Scientist: The target is an archaeal PqqD family protein, or possibly one domain of it: MDIFPVRRQVEWTILESGFIEITLDKKLSKIEERVARIVGAPMFVRRPMDEMNSALWLLMDGTRNVREIIEEMDAQFDETISPVDERVSNSIAMFVEIGLVSLTAMKDDYDWDIGPSVI

The starting antibody Fv, numbered sequentially along its heavy chain (HC) and light chain (LC), is: VH: QVQLVQSGAEVKKPGASVKVSCKGSGYTFIILFIHWVRQAPGQRLEWIGEILPVIDFTKYNQKFKGRVTLTVDISASTAYMELSSLRSEDTAVYYCARQSANFLQRLAIWGQGTLVTVSS VL: DVVMTQSPLSLPVTPGEPASISCRSSQSLLHSDGNNYLNWYLQKPGQSPQLLIYGASNRFSGVPDRFSGSGSGTDFTLKISRVEAEDVGVYYCMQYLQLPLTFGQGTKVEIK

The two are predicted to dock like this:
Amino acid sequence: MDIFPVRRQVEWTILESGFIEITLDKKLSKIEERVARIVGAPMFVRRPMDEMNSALWLLMDGTRNVREIIEEMDAQFDETISPVDERVSNSIAMFVEIGLVSLTAMKDDYDWDIGPSVI
Amino acid sequence: QVQLVQSGAEVKKPGASVKVSCKGSGYTFIILFIHWVRQAPGQRLEWIGEILPVIDFTKYNQKFKGRVTLTVDISASTAYMELSSLRSEDTAVYYCARQSANFLQRLAIWGQGTLVTVSS
Amino acid sequence: DVVMTQSPLSLPVTPGEPASISCRSSQSLLHSDGNNYLNWYLQKPGQSPQLLIYGASNRFSGVPDRFSGSGSGTDFTLKISRVEAEDVGVYYCMQYLQLPLTFGQGTKVEIK
């Protein structure tokens, strides 16, 4: 069975470090939005990723099944992410749980923009 | 909240096989490891093996290699553990368990357990 | 296989008093990522095990703060600062640095 993780349409950039930064909507209520605008509080949160999750993020472009992703991560990180099967599968699950990644049953099965944001 | 629901108690004779089911739900069933653990009366917990359904990857405790088979029916969101050539010492409660998306939280969610009794 | 040894095996306690359970592994559980691969579980009478502490010292969601874990390498401790009646059951440590996953013998905590 082939499962192809793919990034959802979220705002993200590649930092000078090479690591990924994601911008997330705070999902404020109408009242909280109004208060945030009045006091100038941000309605978004920026979250940088570590080296492992940045590499994983880039691999989840809908062209690789989970086995292929695990193999590429193992080749890149070797012992620093051992046991690789568990670490990678858990990270993918975390991305799905927080709404940043979808699981699809076919290669390239999406119709949204998965690329980085233009600065 | 995700639950793991196991099949009911089984009574078997020595030499027979038993197949215990563990029904889960959602994406966590597909992309997270499912573990099997047993507990004989008065004994400590004993790990049987693990399966990662998405890549059909299995590992077994060598104590059980050759007698245990772990499988998954993804369309039914159900994992199975089959233990063959049963002996009286295989009498135990058999649990399925899975880990959460947090890598360090191994065996975080447990099924209710399935009693397998092997008697002549 | 990594051998896990718990002490004591039986621990009668008075409600409101502290309790301490020791777990020792036959080899270090400290991974190169800086984490100790040691979890604690409670199996209440008639129930499945439930996760209490993961990575030696982190409380699982919903676990009261009277439970705390400590230790590194080969020696680990679970403490209950004030035992309550609902805390009775068998406590197990488990290592997950290597396969097979292995558990301690269990420590039966009961009200005396």

Colleague: All structures and outcomes here are model predictions, untested by experiment.

Scientist: What happens with histidine in place of HC Tyr27 and tyrosine in place of LC Asp33?

Colleague: Tyr27 lies against target Ala93, Val96 and Glu97, while Asp33 forms a salt bridge with target Arg87. The variant is predicted to bind worse than the starting design. No reliable pose emerges, so the lost charge pair is only a possible cause.

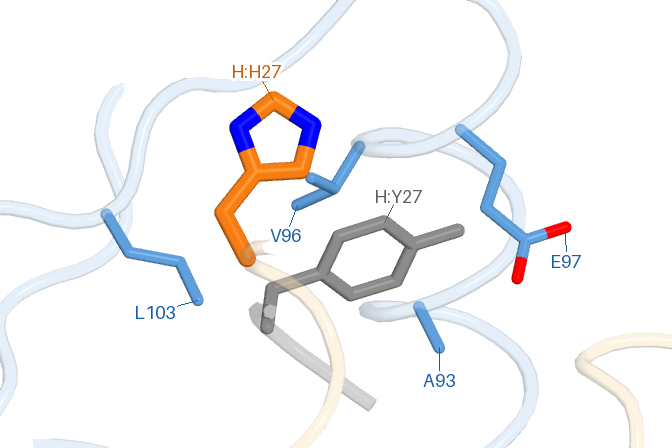
Histidine in place of HC Tyr27 near target Ala93, Val96 and Glu97, with the old side chain gray, the new one orange and the target blue. The close-ups each come from a single predicted structure, whose polar contacts are dashed; the description keeps to bonds found in a majority of the models.

Scientist: And phenylalanine in place of HC Asn102?

Colleague: Asn102, in CDR-H3, makes a backbone hydrogen bond to target Asn90. The result is a predicted loss, with uncertain geometry. A backbone bond could survive a side-chain swap, so that contact alone doesn't explain it.

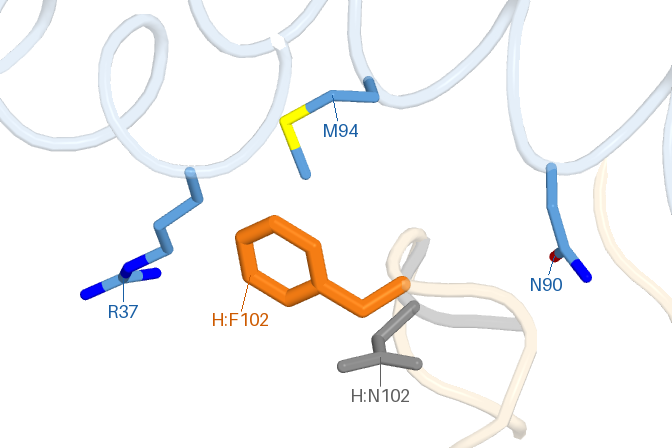
Phenylalanine in place of HC Asn102, near target Arg37, Asn90 and Met94.

Scientist: What about valine in place of HC Tyr27, with isoleucine in place of HC Leu52?

Colleague: Tyr27 covers the target helix at Ala93, Val96 and Glu97, and Leu52 touches target Ser89. This is expected to be a weaker binder. Neither new side chain can be placed reliably, though valine may lack the ring's reach.

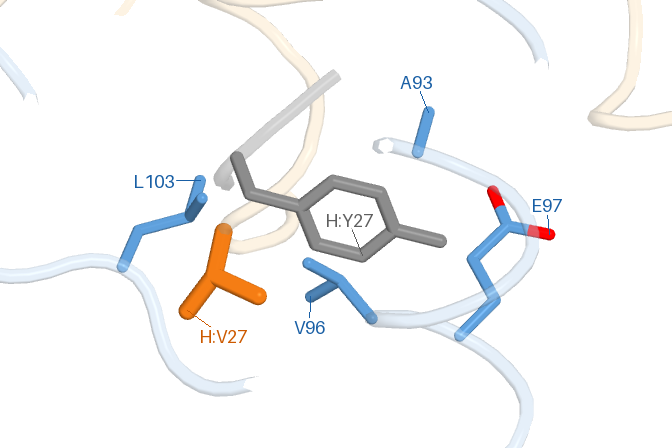
Valine in place of HC Tyr27, near target Ala93, Val96 and Glu97.

Scientist: How does aspartate in place of LC His31 fare?

Colleague: His31 hydrogen-bonds to the backbone of target Ser82. The variant is predicted to bind worse. Its pose is unresolved, but aspartate is shorter and normally cannot donate a hydrogen bond, and nearby target Glu79 may repel it.

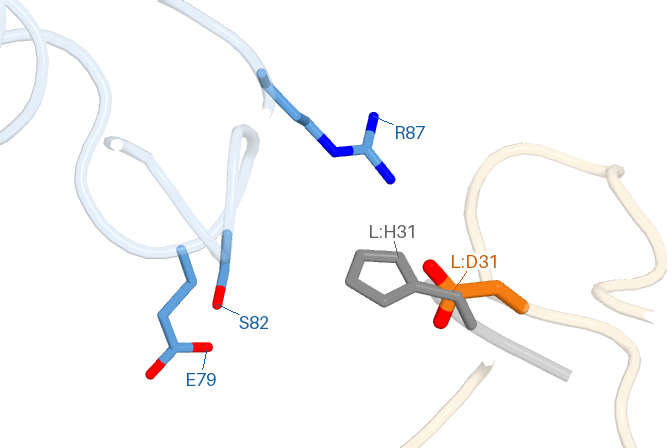
Aspartate in place of LC His31, near target Glu79, Ser82 and Arg87.

Scientist: Suppose there is serine in place of HC Asp56 and glycine in place of LC Asp33.

Colleague: Asp56 only grazes target Arg67, whereas Asp33 pairs with target Arg87. That gives a predicted loss, without a dependable structure. Removing acids near target arginines may cost attraction, but the two effects can't be separated.

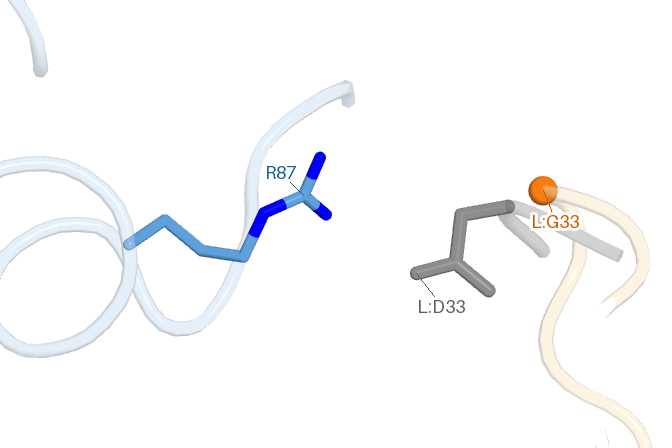
Glycine in place of LC Asp33, near target Arg87.

Scientist: And tyrosine in place of HC Ile31, with valine in place of HC Phe103?

Colleague: Ile31 sits on a hydrophobic patch of target Ile92, Ala93 and Leu103. HC Phe103 spans target Pro83, Glu86, Arg87 and Asn90. The variant is expected to be a far weaker binder. With no trustworthy pose, I can only suggest that tyrosine crowds the patch or that valine leaves a gap.

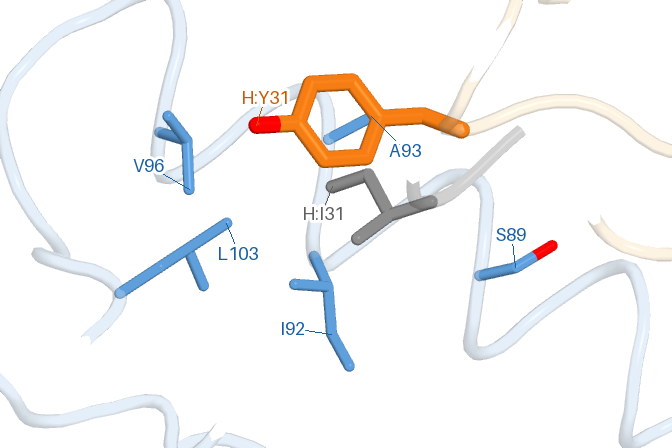
Tyrosine in place of HC Ile31, near target Ile92, Ala93 and Leu103.

Scientist: What about leucine in place of HC Ile55 and serine in place of HC Asn102?

Colleague: Ile55 rests on target Val66 and Arg67, with a backbone hydrogen bond to the latter, and Asn102 has its backbone bond to target Asn90. The pair is predicted to bind worse. The new contacts are uncertain, which leaves the cause open.

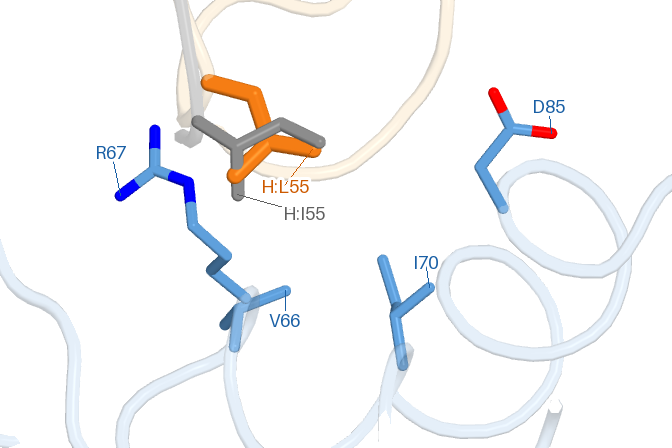
Leucine in place of HC Ile55, near target Val66, Arg67 and Ile70.

Scientist: How about leucine in place of HC Ile31 and arginine in place of HC Phe57?

Colleague: Ile31 touches target Ile92, Ala93 and Leu103, while Phe57 just brushes target Asp85. This variant is predicted to bind better and becomes the working design, carrying both mutations forward.

Leu31 keeps the hydrophobic patch and adds a backbone hydrogen bond to target Ser89. Arg57 lies against target Asp85 and forms a salt bridge with it. HC Thr28 now meets target Ala93 and Val96 and hydrogen-bonds to Glu97, while HC Tyr27 leaves target Ala93 and HC Phe33 leaves target Asp85. A reseated CDR-H1 and the complementary charge could each contribute.

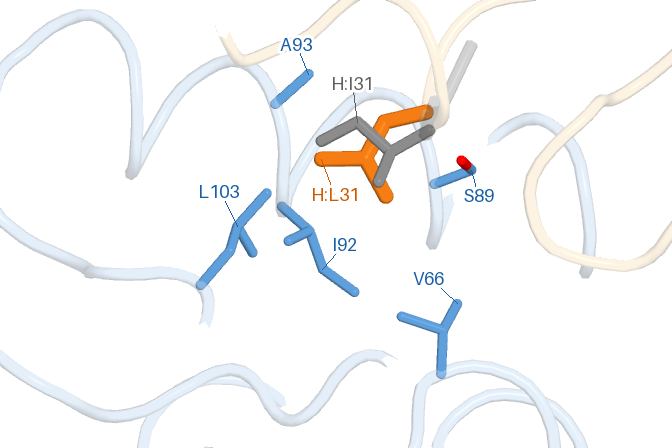
Leucine in place of HC Ile31, near target Ser89, Ile92, Ala93 and Leu103.

Scientist: On that working design, what does asparagine in place of HC Leu52 do?

Colleague: Leu52 now touches target Asp85 and Ser89. The mutation brings a predicted loss. Asparagine hydrogen-bonds to Asp85 but gives up the packing, and HC Thr28 loses its contact with target Val96 and its bond to Glu97. The new bond probably repays too little, since polar groups must shed water to pair.

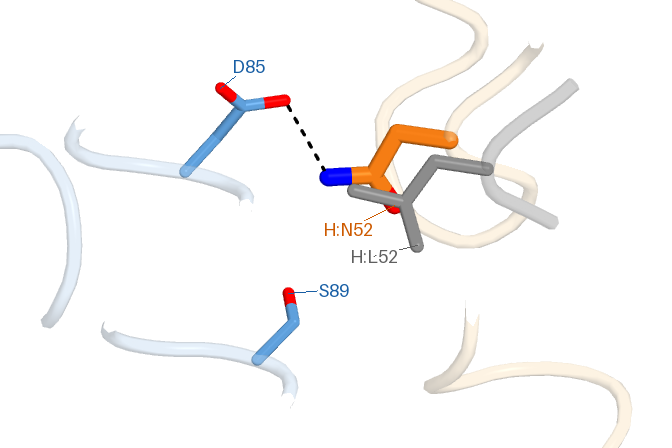
Asparagine in place of HC Leu52, near target Asp85 and Ser89.

Scientist: And isoleucine in place of HC Thr28, with histidine in place of HC Leu31?

Colleague: Thr28 lies on target Ala93, Val96 and Glu97, hydrogen-bonding to the last. Leu31 holds the hydrophobic patch and the backbone bond to target Ser89. The predicted loss is large, and no clear pose emerges. Isoleucine lacks a hydroxyl and histidine puts a polar ring on a nonpolar surface, so either could be responsible.

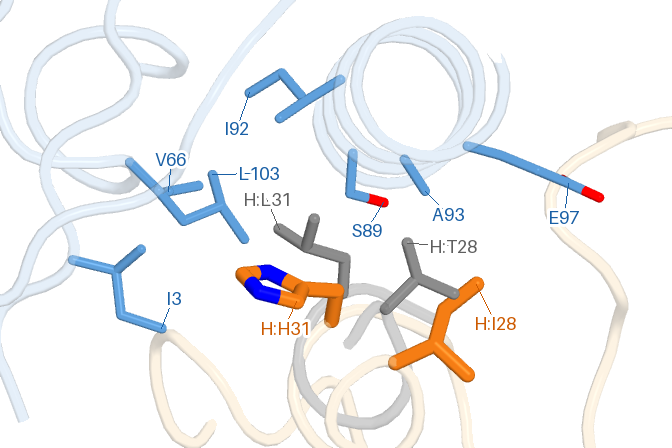
Isoleucine in place of HC Thr28 and histidine in place of HC Leu31, near target Ile92, Ala93, Glu97 and Leu103.

Scientist: What about leucine in place of HC Arg57?

Colleague: Arg57 has its packing and salt bridge with target Asp85. The variant is predicted to bind about as well, and the working design keeps arginine. Leucine still touches Asp85, and HC Lys59 takes over the salt bridge, although HC Ile55 loses a contact with target Ile70. That handover may be why the charge at 57 is dispensable here.

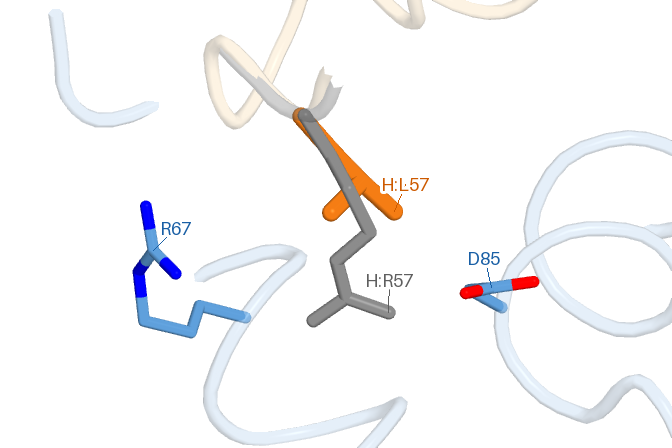
Leucine in place of HC Arg57, near target Arg67 and Asp85.

Scientist: How does serine in place of LC Asp33 fare?

Colleague: Asp33 rests against target Arg87 in a salt bridge. This is expected to be a much weaker binder. Serine makes no stable target contact, and LC Tyr37 also loses its hydrogen bond to Arg87. The aspartate may therefore both attract the arginine and hold it where the tyrosine can reach.

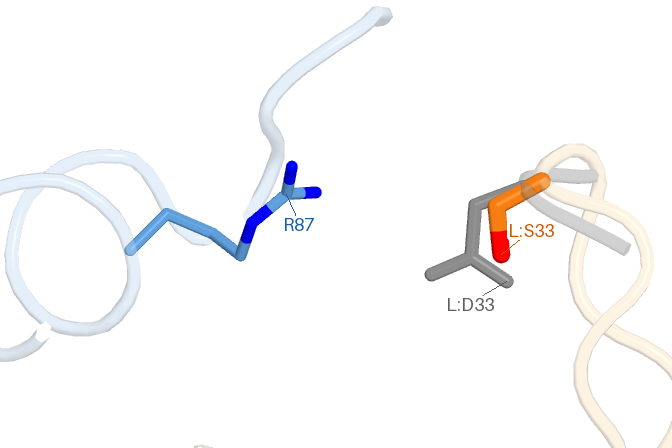
Serine in place of LC Asp33, near target Arg87.

Scientist: And tyrosine in place of HC Val54?

Colleague: Val54 nestles against target Ile3 and Val66. The variant is predicted to bind worse. Tyrosine keeps both contacts and hydrogen-bonds to the Ile3 backbone. However, HC Leu31 loses target Leu103, and HC Ile55 loses target Ile70 and its backbone bond to Arg67. The bulky ring seems to displace its neighbours.

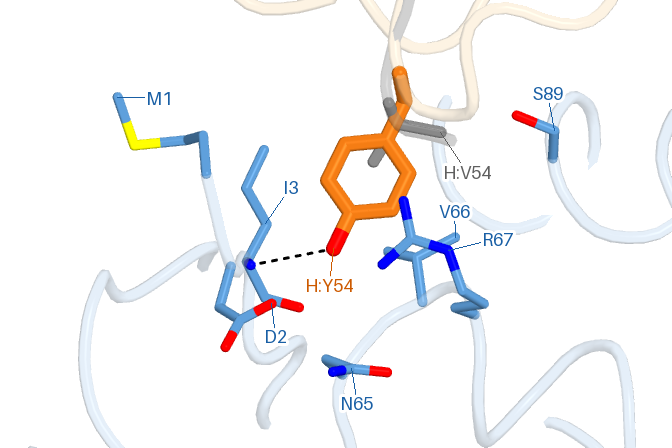
Tyrosine in place of HC Val54, near target Ile3, Val66 and Arg67.

Scientist: Suppose there is phenylalanine in place of HC Leu32 and leucine in place of HC Ile55.

Colleague: Leu32 touches target Asn90 and Ala93. Ile55 touches target Arg67 and Ile70, with the backbone bond to Arg67. Together the mutations give a predicted loss. Phe32 retains only Ala93, and Leu55 only the packing against Arg67. HC Phe33 regains target Asp85, but HC Thr28 loses target Ala93, Val96 and the Glu97 bond. Both loops appear to fit less closely, though neither mutation is isolated.

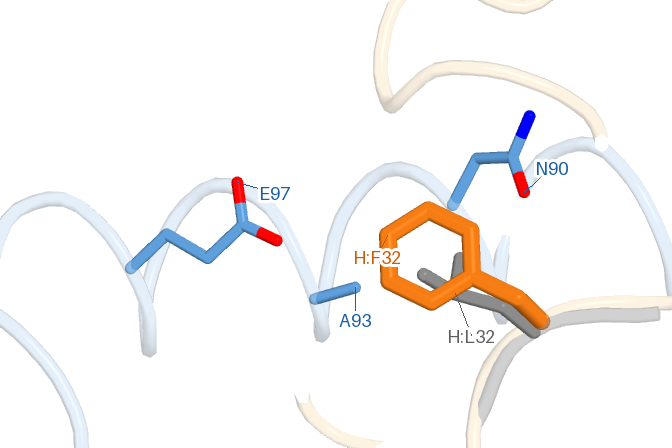
Phenylalanine in place of HC Leu32, near target Asn90, Ala93 and Glu97.

Scientist: What about asparagine in place of LC Asp33 and valine in place of LC Tyr37?

Colleague: Both hold target Arg87, Asp33 by a salt bridge and Tyr37 by a hydrogen bond. The variant is expected to be a weaker binder. Neither replacement keeps a lasting target contact, probably because asparagine lacks the charge and valine lacks the reach and hydroxyl.

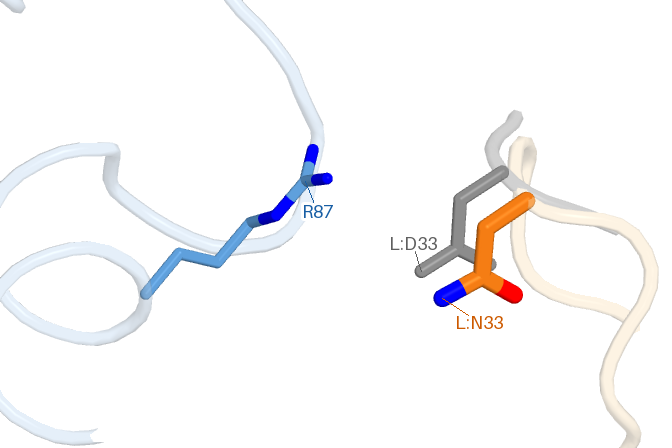
Asparagine in place of LC Asp33, near target Arg87.

Scientist: How about valine in place of HC Phe33?

Colleague: Phe33 lies against target Glu86. This variant is predicted to bind far better and becomes the working design. Valine still touches Glu86, which now also forms a salt bridge with HC Arg57. HC Ile55 gains packing against target Asp85, and HC Gln99 against target Asn90. Removing the ring probably gives these neighbours room to close in.

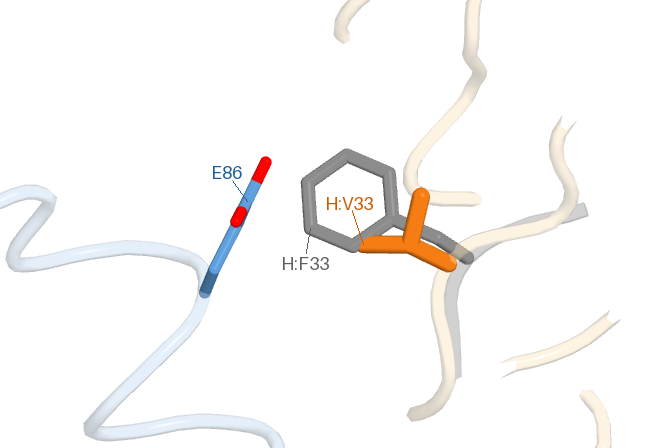
Valine in place of HC Phe33, near target Glu86.

Scientist: Which design comes out best overall?

Colleague: It has leucine in place of HC Ile31, valine in place of HC Phe33 and arginine in place of HC Phe57. Its interface is confidently modelled, and it is predicted to bind far better than the start. Its sequence is: VH: QVQLVQSGAEVKKPGASVKVSCKGSGYTFILLVIHWVRQAPGQRLEWIGEILPVIDRTKYNQKFKGRVTLTVDISASTAYMELSSLRSEDTAVYYCARQSANFLQRLAIWGQGTLVTVSS VL: DVVMTQSPLSLPVTPGEPASISCRSSQSLLHSDGNNYLNWYLQKPGQSPQLLIYGASNRFSGVPDRFSGSGSGTDFTLKISRVEAEDVGVYYCMQYLQLPLTFGQGTKVEIK

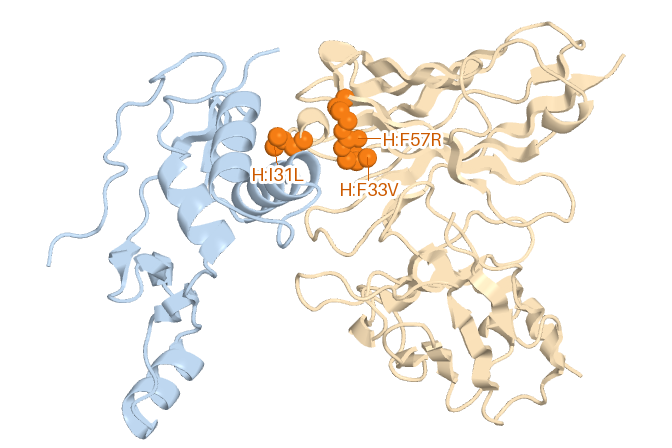
The whole final complex, with the target pale blue, the binder pale orange and side chains that differ from the start as orange spheres.

Scientist: So what does this target want from a binder?

Colleague: The predictions favor moderately sized aliphatic side chains over much of the site. HC Leu31 covers target Ile92, Ala93 and Leu103, and HC Leu32 meets target Asn90 and Ala93. In CDR-H2, Leu52 lies on target Asp85 and Ser89, Val54 on target Ile3 and Val66, and Ile55 on target Arg67 and Ile70. At HC 33 they strongly favor valine over phenylalanine, apparently letting HC Arg57 pair with both target Asp85 and Glu86.

They also favor aspartate at LC 33, working with LC Tyr37 to hold target Arg87, and hydrogen-bonding side chains at LC 31 for target Ser82 and at HC 28 for target Glu97. CDR-H3 stays as it began, hydrogen-bonding to target Asn90 and laying Phe103 across target Pro83, Glu86 and Arg87.

The predictions argue against removing the LC 33 charge, putting asparagine at HC 52 or putting tyrosine at HC 54. Rings at HC 31 and 32 look unfavorable too, though that evidence comes only from paired mutations. A new hydrogen bond is not expected to help when it costs the packing around it.